Target, ferredoxin: MSHENYQSIIETLHECMSTCNHCYDACLKEDNVKMMAQCIRLDRECADICAYLEQALGRGTPFVPELAQVCADICEACGTECKKHDHDHCQKCAEVCFKCAEECKKLAS

Starting nanobody (VHH): QVQLVESGGGLVQAGGSLRLSCAASGSISFSRFAGWYRQAPGKQRELVAAIYSSGNLDYADSVKGRFTLSRDNAKNTVYLQMNSLKPEDTAVYYCNVVYSSNYWGQGTQVTVSS

Folding the sequences together gives this model.
Amino acid sequence: MSHENYQSIIETLHECMSTCNHCYDACLKEDNVKMMAQCIRLDRECADICAYLEQALGRGTPFVPELAQVCADICEACGTECKKHDHDHCQKCAEVCFKCAEECKKLAS
Amino acid sequence: QVQLVESGGGLVQAGGSLRLSCAASGSISFSRFAGWYRQAPGKQRELVAAIYSSGNLDYADSVKGRFTLSRDNAKNTVYLQMNSLKPEDTAVYYCNVVYSSNYWGQGTQVTVSS
């Protein structure tokens, strides 16, 4: 597998991490923070796994299929939760998370 | 330019069935997220059924066992088979596809009379 195969996914992982961290912060600033609790939790999980996978790919991890599958699962869960909330930051997060989930699923296969 | 075209809504008696369809025009794929939402008067829009890139299906508890979502990726079309309809299912139903953007259909009215 060439290093060029990772360039696109690394860019997506970075965007997803950044978008989920932004959504995390924006959710904490909502008037009804309690309503956003599950979104906040999943934003953190998603941002963390995306950041880890980007770093692991750069280090040549032997665990690409396993890590990519976990990342895909977490991104799908985060996107699913964010779709429930009618805030711009949640809807943008869902878009990026679903893109990331699809790309990680391809990498896991 | 992407457009989602919904069809299959209408008036039906309780216990009846309807099949909604949503087809895309333009450069879009249903491979990441495709689903149906509904909005009853005075209520928030809610997710009814969705399919993800994983192939996993998600249904609102209120429709499980009565509604079936299916997707035809080759035709860029998603369907919602609605059986055993109840007056509580009365709402505007929206097709939603997430890919390069968050795309919504215009909505189709489903009215279930008692």

The site is mostly helical, with the target's hydrophobic Phe98 set among charged and polar side chains. Residues are numbered sequentially along each chain. All structures and binding outcomes described here come from computation, not measurement.

In the starting binder's CDR1, Ser31 hydrogen-bonds to target Glu102, Arg32 forms a salt bridge with that glutamate while lying against target Phe98 and Lys99, and Phe33 rests on target Lys83 and Phe98. In CDR2, Tyr52 covers target Glu76, Thr80 and Phe98, and Ser54 hydrogen-bonds to Glu76. In CDR3, Val98 touches target Glu95 and Phe98, while Asn96 and Asn102 hydrogen-bond to target Lys83 and Gln91, respectively. Each design below makes substitutions in the binder and is compared with the best design so far.

## Design 1

Changing serine 53 to tryptophan in CDR2 and tyrosine 99 to histidine in CDR3 is predicted to impair binding. The serine only grazes target Glu76 and Lys105, whereas tryptophan lies against Glu102 and Lys105. Histidine loses the tyrosine's faint contact with Glu102, and binder Ser31 and Arg32 lose their hydrogen bond and packing there. The bulky indole may displace its neighbours, though either substitution could be responsible.

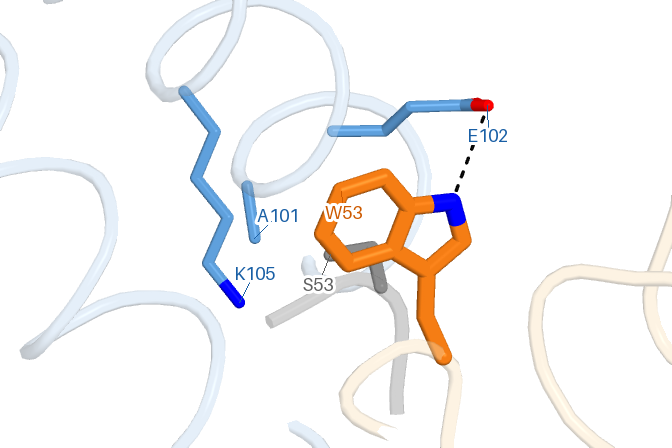
Serine 53 to tryptophan beside target Ala101, Glu102 and Lys105, with the old side chain gray, the new one orange and target residues blue. These views use one predicted model apiece and draw its polar contacts as dashes; the text goes by what most predictions agree on, which may be fewer bonds.

## Design 2

Serine 29 to glutamate, in CDR1, is predicted to stabilize the complex and is carried forward. Neither residue steadily touches the target, so direct contacts do not explain the gain. Elsewhere, framework Tyr37 gains a hydrogen bond to target Gln91 and framework Leu47 meets target Lys84, while some contacts with target Glu102 and Phe98 lapse.

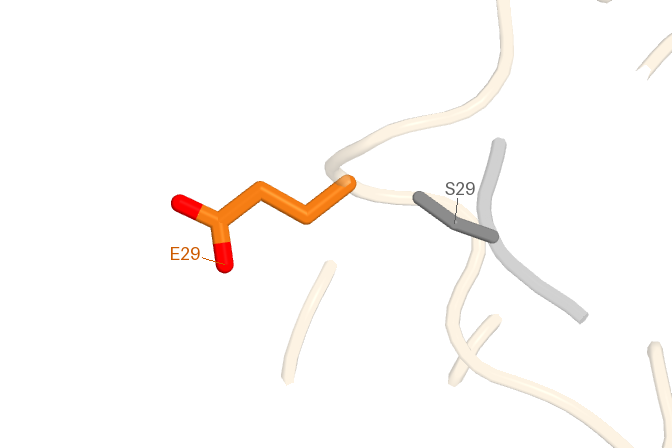
Serine 29 to glutamate, with the old binder superimposed on the new pose and no target residue near enough to draw.

## Design 3

With arginine 32 to tyrosine and alanine 34 to isoleucine, both in CDR1, the design is expected to be a much weaker binder. Tyrosine lies against target Phe98, Lys99 and Glu102 but cannot replace the arginine's salt bridge. That loss plausibly outweighs new hydrogen bonds from binder Ser53. Position 34 stays off the target, although an indirect effect remains possible.

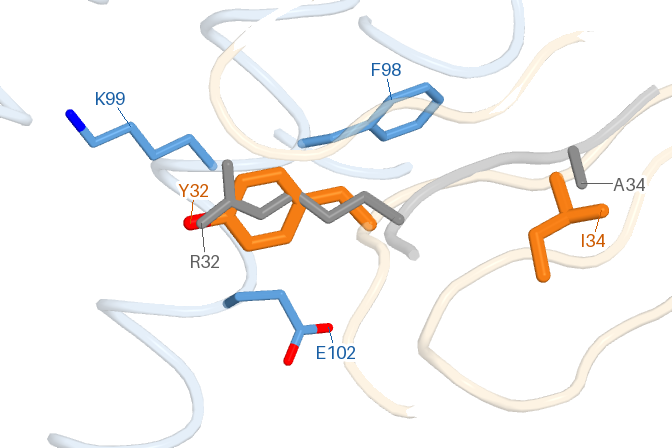
Arginine 32 to tyrosine and alanine 34 to isoleucine, with target Phe98, Lys99 and Glu102.

## Design 4

Tyrosine 52 to threonine in CDR2, together with valine 98 to leucine in CDR3, is predicted to improve binding, and both are kept. Threonine gives up the ring's contacts with target Thr80 and Phe98 and hydrogen-bonds to Glu76. The longer leucine reaches target Phe98 as well as Glu95, and binder Ser53 gains a hydrogen bond to target Lys105. The pair may be complementary, with leucine covering the hydrophobic residue that tyrosine leaves.

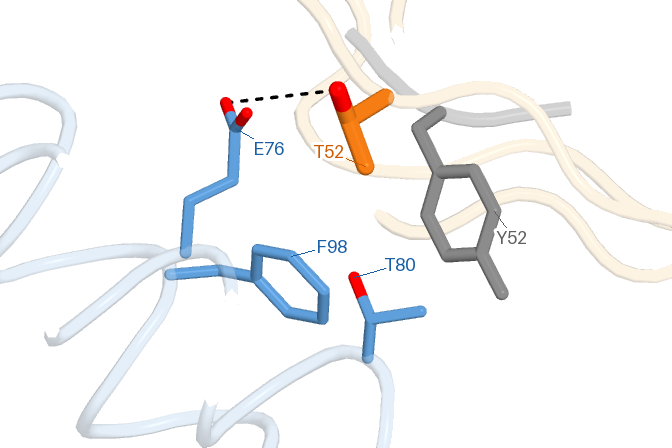
Tyrosine 52 to threonine, with target Glu76, Thr80 and Phe98.

## Design 5

This design combines phenylalanine 30 to asparagine in CDR1 with asparagine 96 to aspartate and asparagine 102 to aspartate in CDR3. It is predicted to stabilize the complex and becomes the best design so far. At both CDR3 positions, a hydrogen bond to target Lys83 becomes a salt bridge with little change in shape. Charge pairing probably outweighs the repulsion between binder Asp102 and nearby target Glu95. Position 30 has no steady contact before or after, but its contribution cannot be separated.

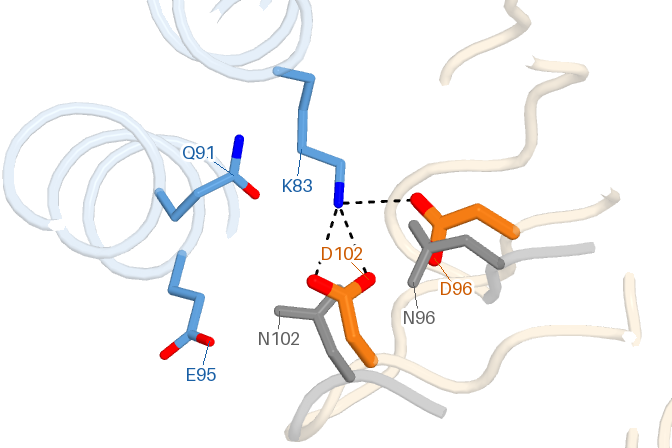
Asparagines 96 and 102 to aspartate, with target Lys83, Gln91 and Glu95.

## Design 6

Threonine 52 to aspartate and aspartate 96 to glutamine are predicted to impair binding severely. The complex cannot be modelled reliably, so only the old contacts offer clues. Aspartate would put a negative charge beside target Glu76, and neutral glutamine would forfeit a salt bridge with target Lys83.

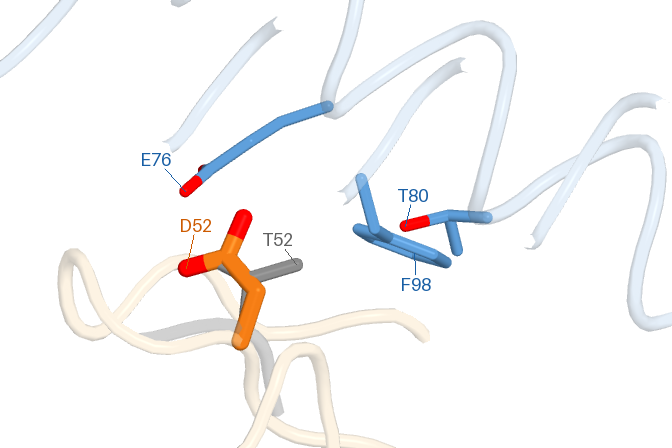
Threonine 52 to aspartate, overlaid on the earlier design's pose, with target Glu76, Thr80 and Phe98.

## Design 7

Phenylalanine 33 to tyrosine, serine 53 to threonine and aspartate 96 to glutamate are expected to give a much weaker binder. The original residues engage target Lys83, Phe98 and Lys105, but the variant's placement is too uncertain to assign contacts. Each substitution is conservative yet adds bulk, suggesting that at least one position has little spare room.

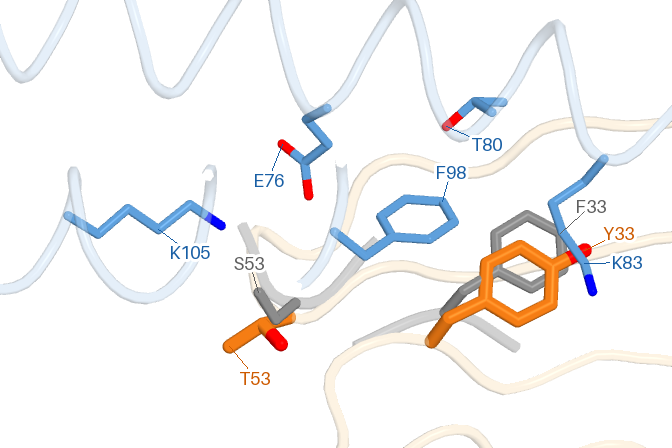
Phenylalanine 33 to tyrosine and serine 53 to threonine, with target Glu76, Thr80, Lys83, Phe98 and Lys105.

## Design 8

Pairing arginine 32 to lysine with aspartate 96 to glutamate is predicted to destabilize the complex greatly. The salt bridges to target Glu102 and Lys83 both survive, although the backbone hydrogen bond between binder Ser54 and target Glu76 disappears. The contacts hardly explain so large an effect; side-chain geometry may matter as well as charge.

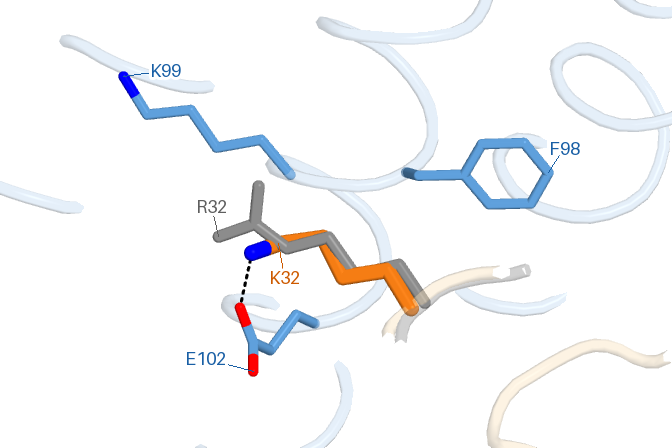
Arginine 32 to lysine, with target Phe98, Lys99 and Glu102.

## Design 9

On its own, serine 53 to lysine is predicted to impair binding sharply. A hydrogen bond to target Lys105 gives way to a salt bridge with target Glu102, and binder Ser54 loses its backbone hydrogen bond to target Glu76. A long cation near Lys105 seems to disturb CDR2 more than its new ion pair can repay.

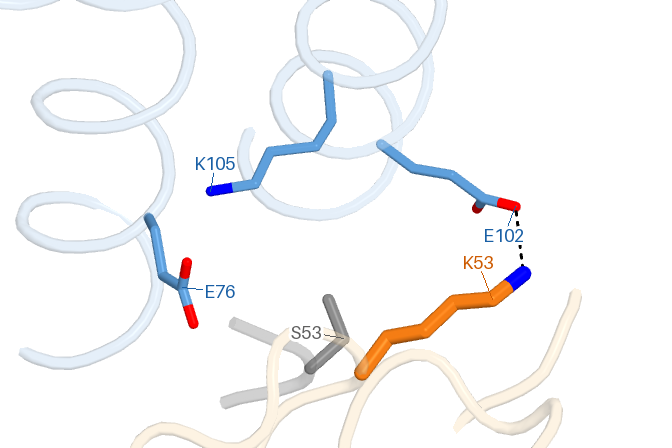
Serine 53 to lysine, with target Glu76, Glu102 and Lys105.

## Design 10

Phenylalanine 33 to valine, threonine 52 to proline and serine 54 to alanine are predicted to destabilize the complex severely. No dependable binding arrangement emerges. Likely causes are removal of the ring that rests on target Lys83 and Phe98, and of the hydroxyls that bond to target Glu76 and Lys105. Proline may also distort CDR2.

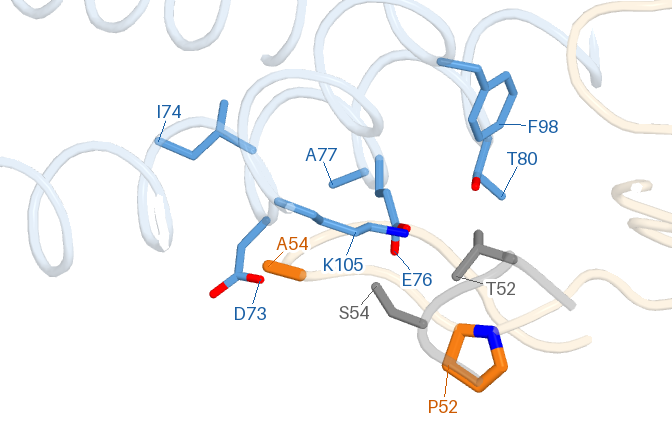
Threonine 52 to proline and serine 54 to alanine, overlaid on the earlier design's pose, with target residues including Glu76, Thr80, Phe98 and Lys105.

## Design 11

Changing the binder's leucine 98 to phenylalanine is expected to make it a weaker binder. Both side chains touch target Glu95 and Phe98, and binder Asp102 is no longer close to the like-charged Glu95, so the contacts leave the decline unexplained. A rigid ring may simply fit less well.

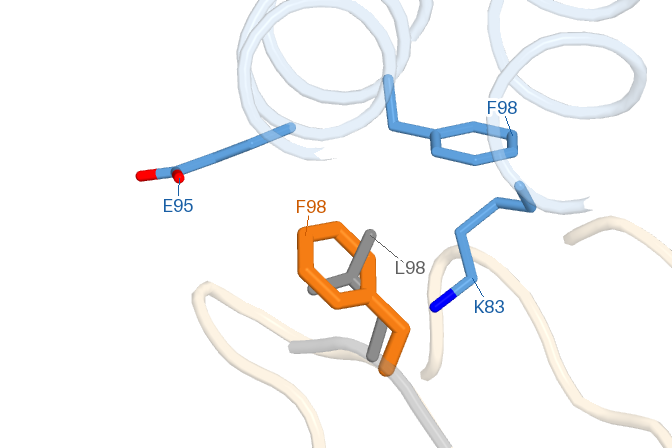
Leucine 98 to phenylalanine, with target Lys83, Glu95 and Phe98.

## Design 12

Serine 54 to glutamate and aspartate 102 to glycine are predicted to impair binding greatly. The binder's position becomes uncertain. Glutamate would replace a hydrogen-bond donor to target Glu76 with a repelling charge, while glycine would remove a salt bridge to target Lys83.

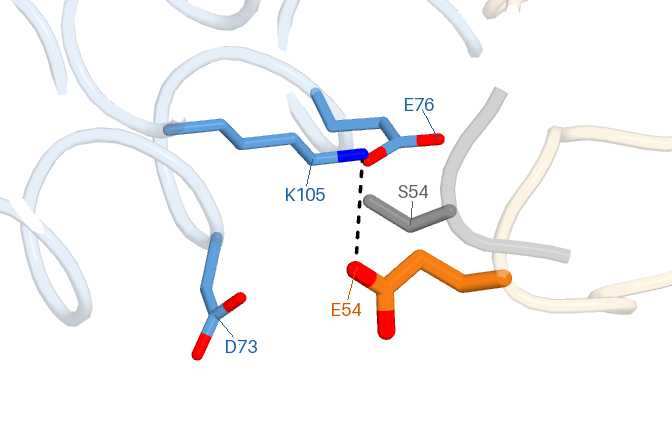
Serine 54 to glutamate, with target Asp73, Glu76 and Lys105.

## Design 13

With phenylalanine 33 to glutamine alone, the design is expected to be a far weaker binder. Glutamine still touches target Lys83 but leaves target Phe98. Binder Ser54 also loses its backbone hydrogen bond to target Glu76, and binder Leu98 slips off target Glu95. The phenyl ring thus appears both to cover hydrophobic surface and to help seat the other loops.

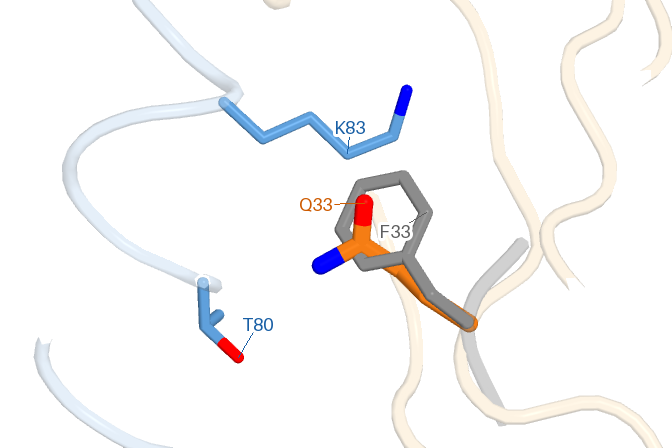
Phenylalanine 33 to glutamine beside target Thr80 and Lys83, with the old binder superimposed on the new pose.

## Design 14

Together, arginine 32 to lysine, serine 53 to asparagine and leucine 98 to lysine are predicted to destabilize the complex greatly. Without a trustworthy model, the cause stays open. Replacing leucine could force a charge against target Phe98, and the other substitutions may upset the bonds to target Glu102 and Lys105.

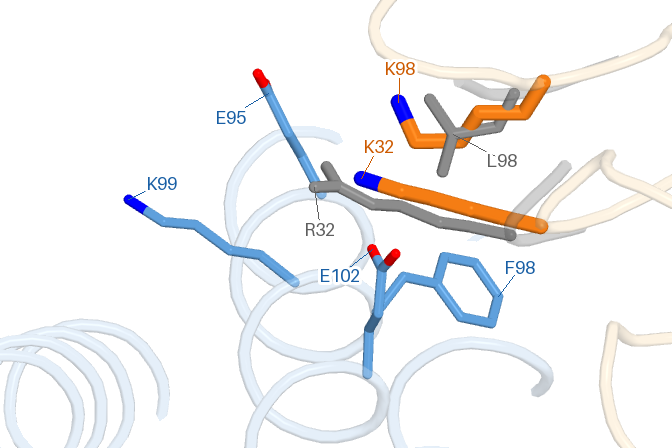
Arginine 32 and leucine 98 to lysine, with target Glu95, Phe98, Lys99 and Glu102.

## Design 15

Arginine 32 to lysine, threonine 52 to asparagine and aspartate 102 to glutamate are predicted to impair binding severely. The old side chains bond to target Glu102, Glu76 and Lys83, respectively; the new ones cannot be placed with confidence. Every charge is preserved, which again points to shape and reach.

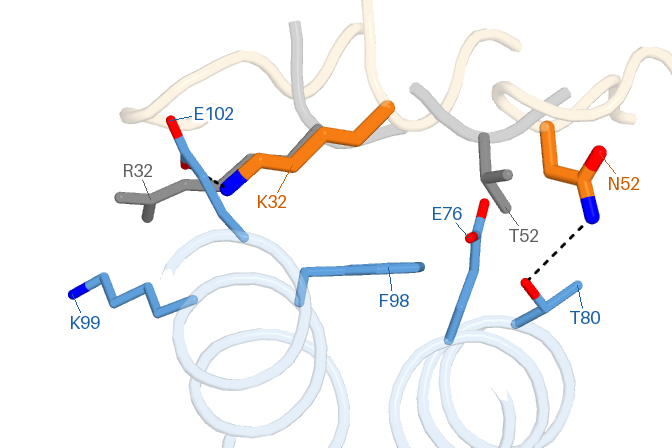
Arginine 32 to lysine and threonine 52 to asparagine, with target Glu76, Thr80, Phe98, Lys99 and Glu102.

## Design 16

Arginine 32 to glutamine, with aspartate 58 to asparagine in CDR2, is expected to yield a weaker binder. The neutral amides still touch target Phe98 and Thr80, respectively, but the salt bridges to target Glu102 and Lys84 vanish, as does packing against Lys99. Lost charge pairing is a likely cause, though binder Ser54 and Leu98 also shed contacts.

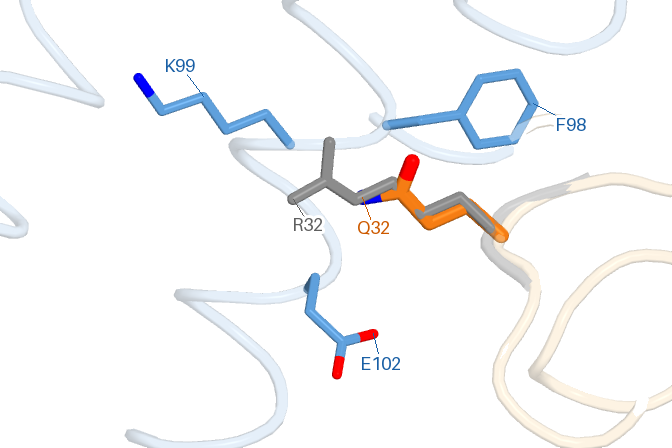
Arginine 32 to glutamine, with target Phe98, Lys99 and Glu102.

## What the target favors

Design 5 is the best overall and is expected to be a much stronger binder than the starting nanobody. Its new residues are Glu29, Asn30, Thr52, Asp96, Leu98 and Asp102.

Final sequence: QVQLVESGGGLVQAGGSLRLSCAASGSIENSRFAGWYRQAPGKQRELVAAITSSGNLDYADSVKGRFTLSRDNAKNTVYLQMNSLKPEDTAVYYCDVLYSSDYWGQGTQVTVSS

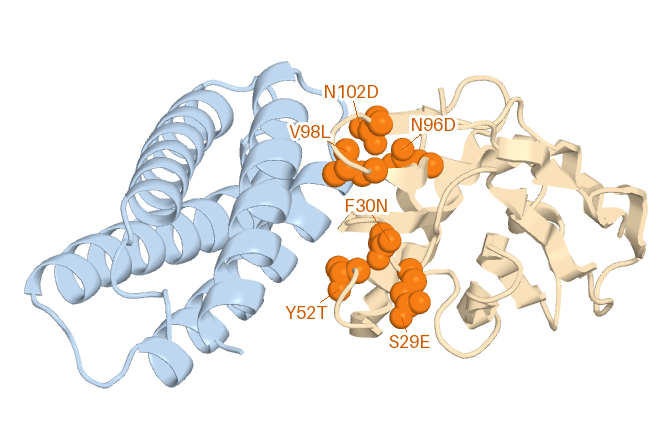
The whole final complex, with the target pale blue, the binder pale orange and side chains that differ from the start as orange spheres.

The predictions favor a hydrophobic centre surrounded by well-fitted charge pairs. Binder Phe33 and Leu98 cover target Phe98. Around them, binder Arg32 pairs with target Glu102, the short carboxylates of binder Asp96 and Asp102 with target Lys83, binder Asp58 with target Lys84, and framework Arg45 with target Asp86. At binder positions 52 to 54, small hydroxyl-bearing side chains suit hydrogen bonding to target Glu76 and Lys105.

The clearest things to avoid, each predicted to impair binding on its own, are glutamine at binder position 33, lysine at 53 and phenylalanine at 98. Combined substitutions also argue, less decisively, against bulk or negative charge at 52 to 54, against neutralizing the salt bridges, and against treating side chains of equal charge as interchangeable.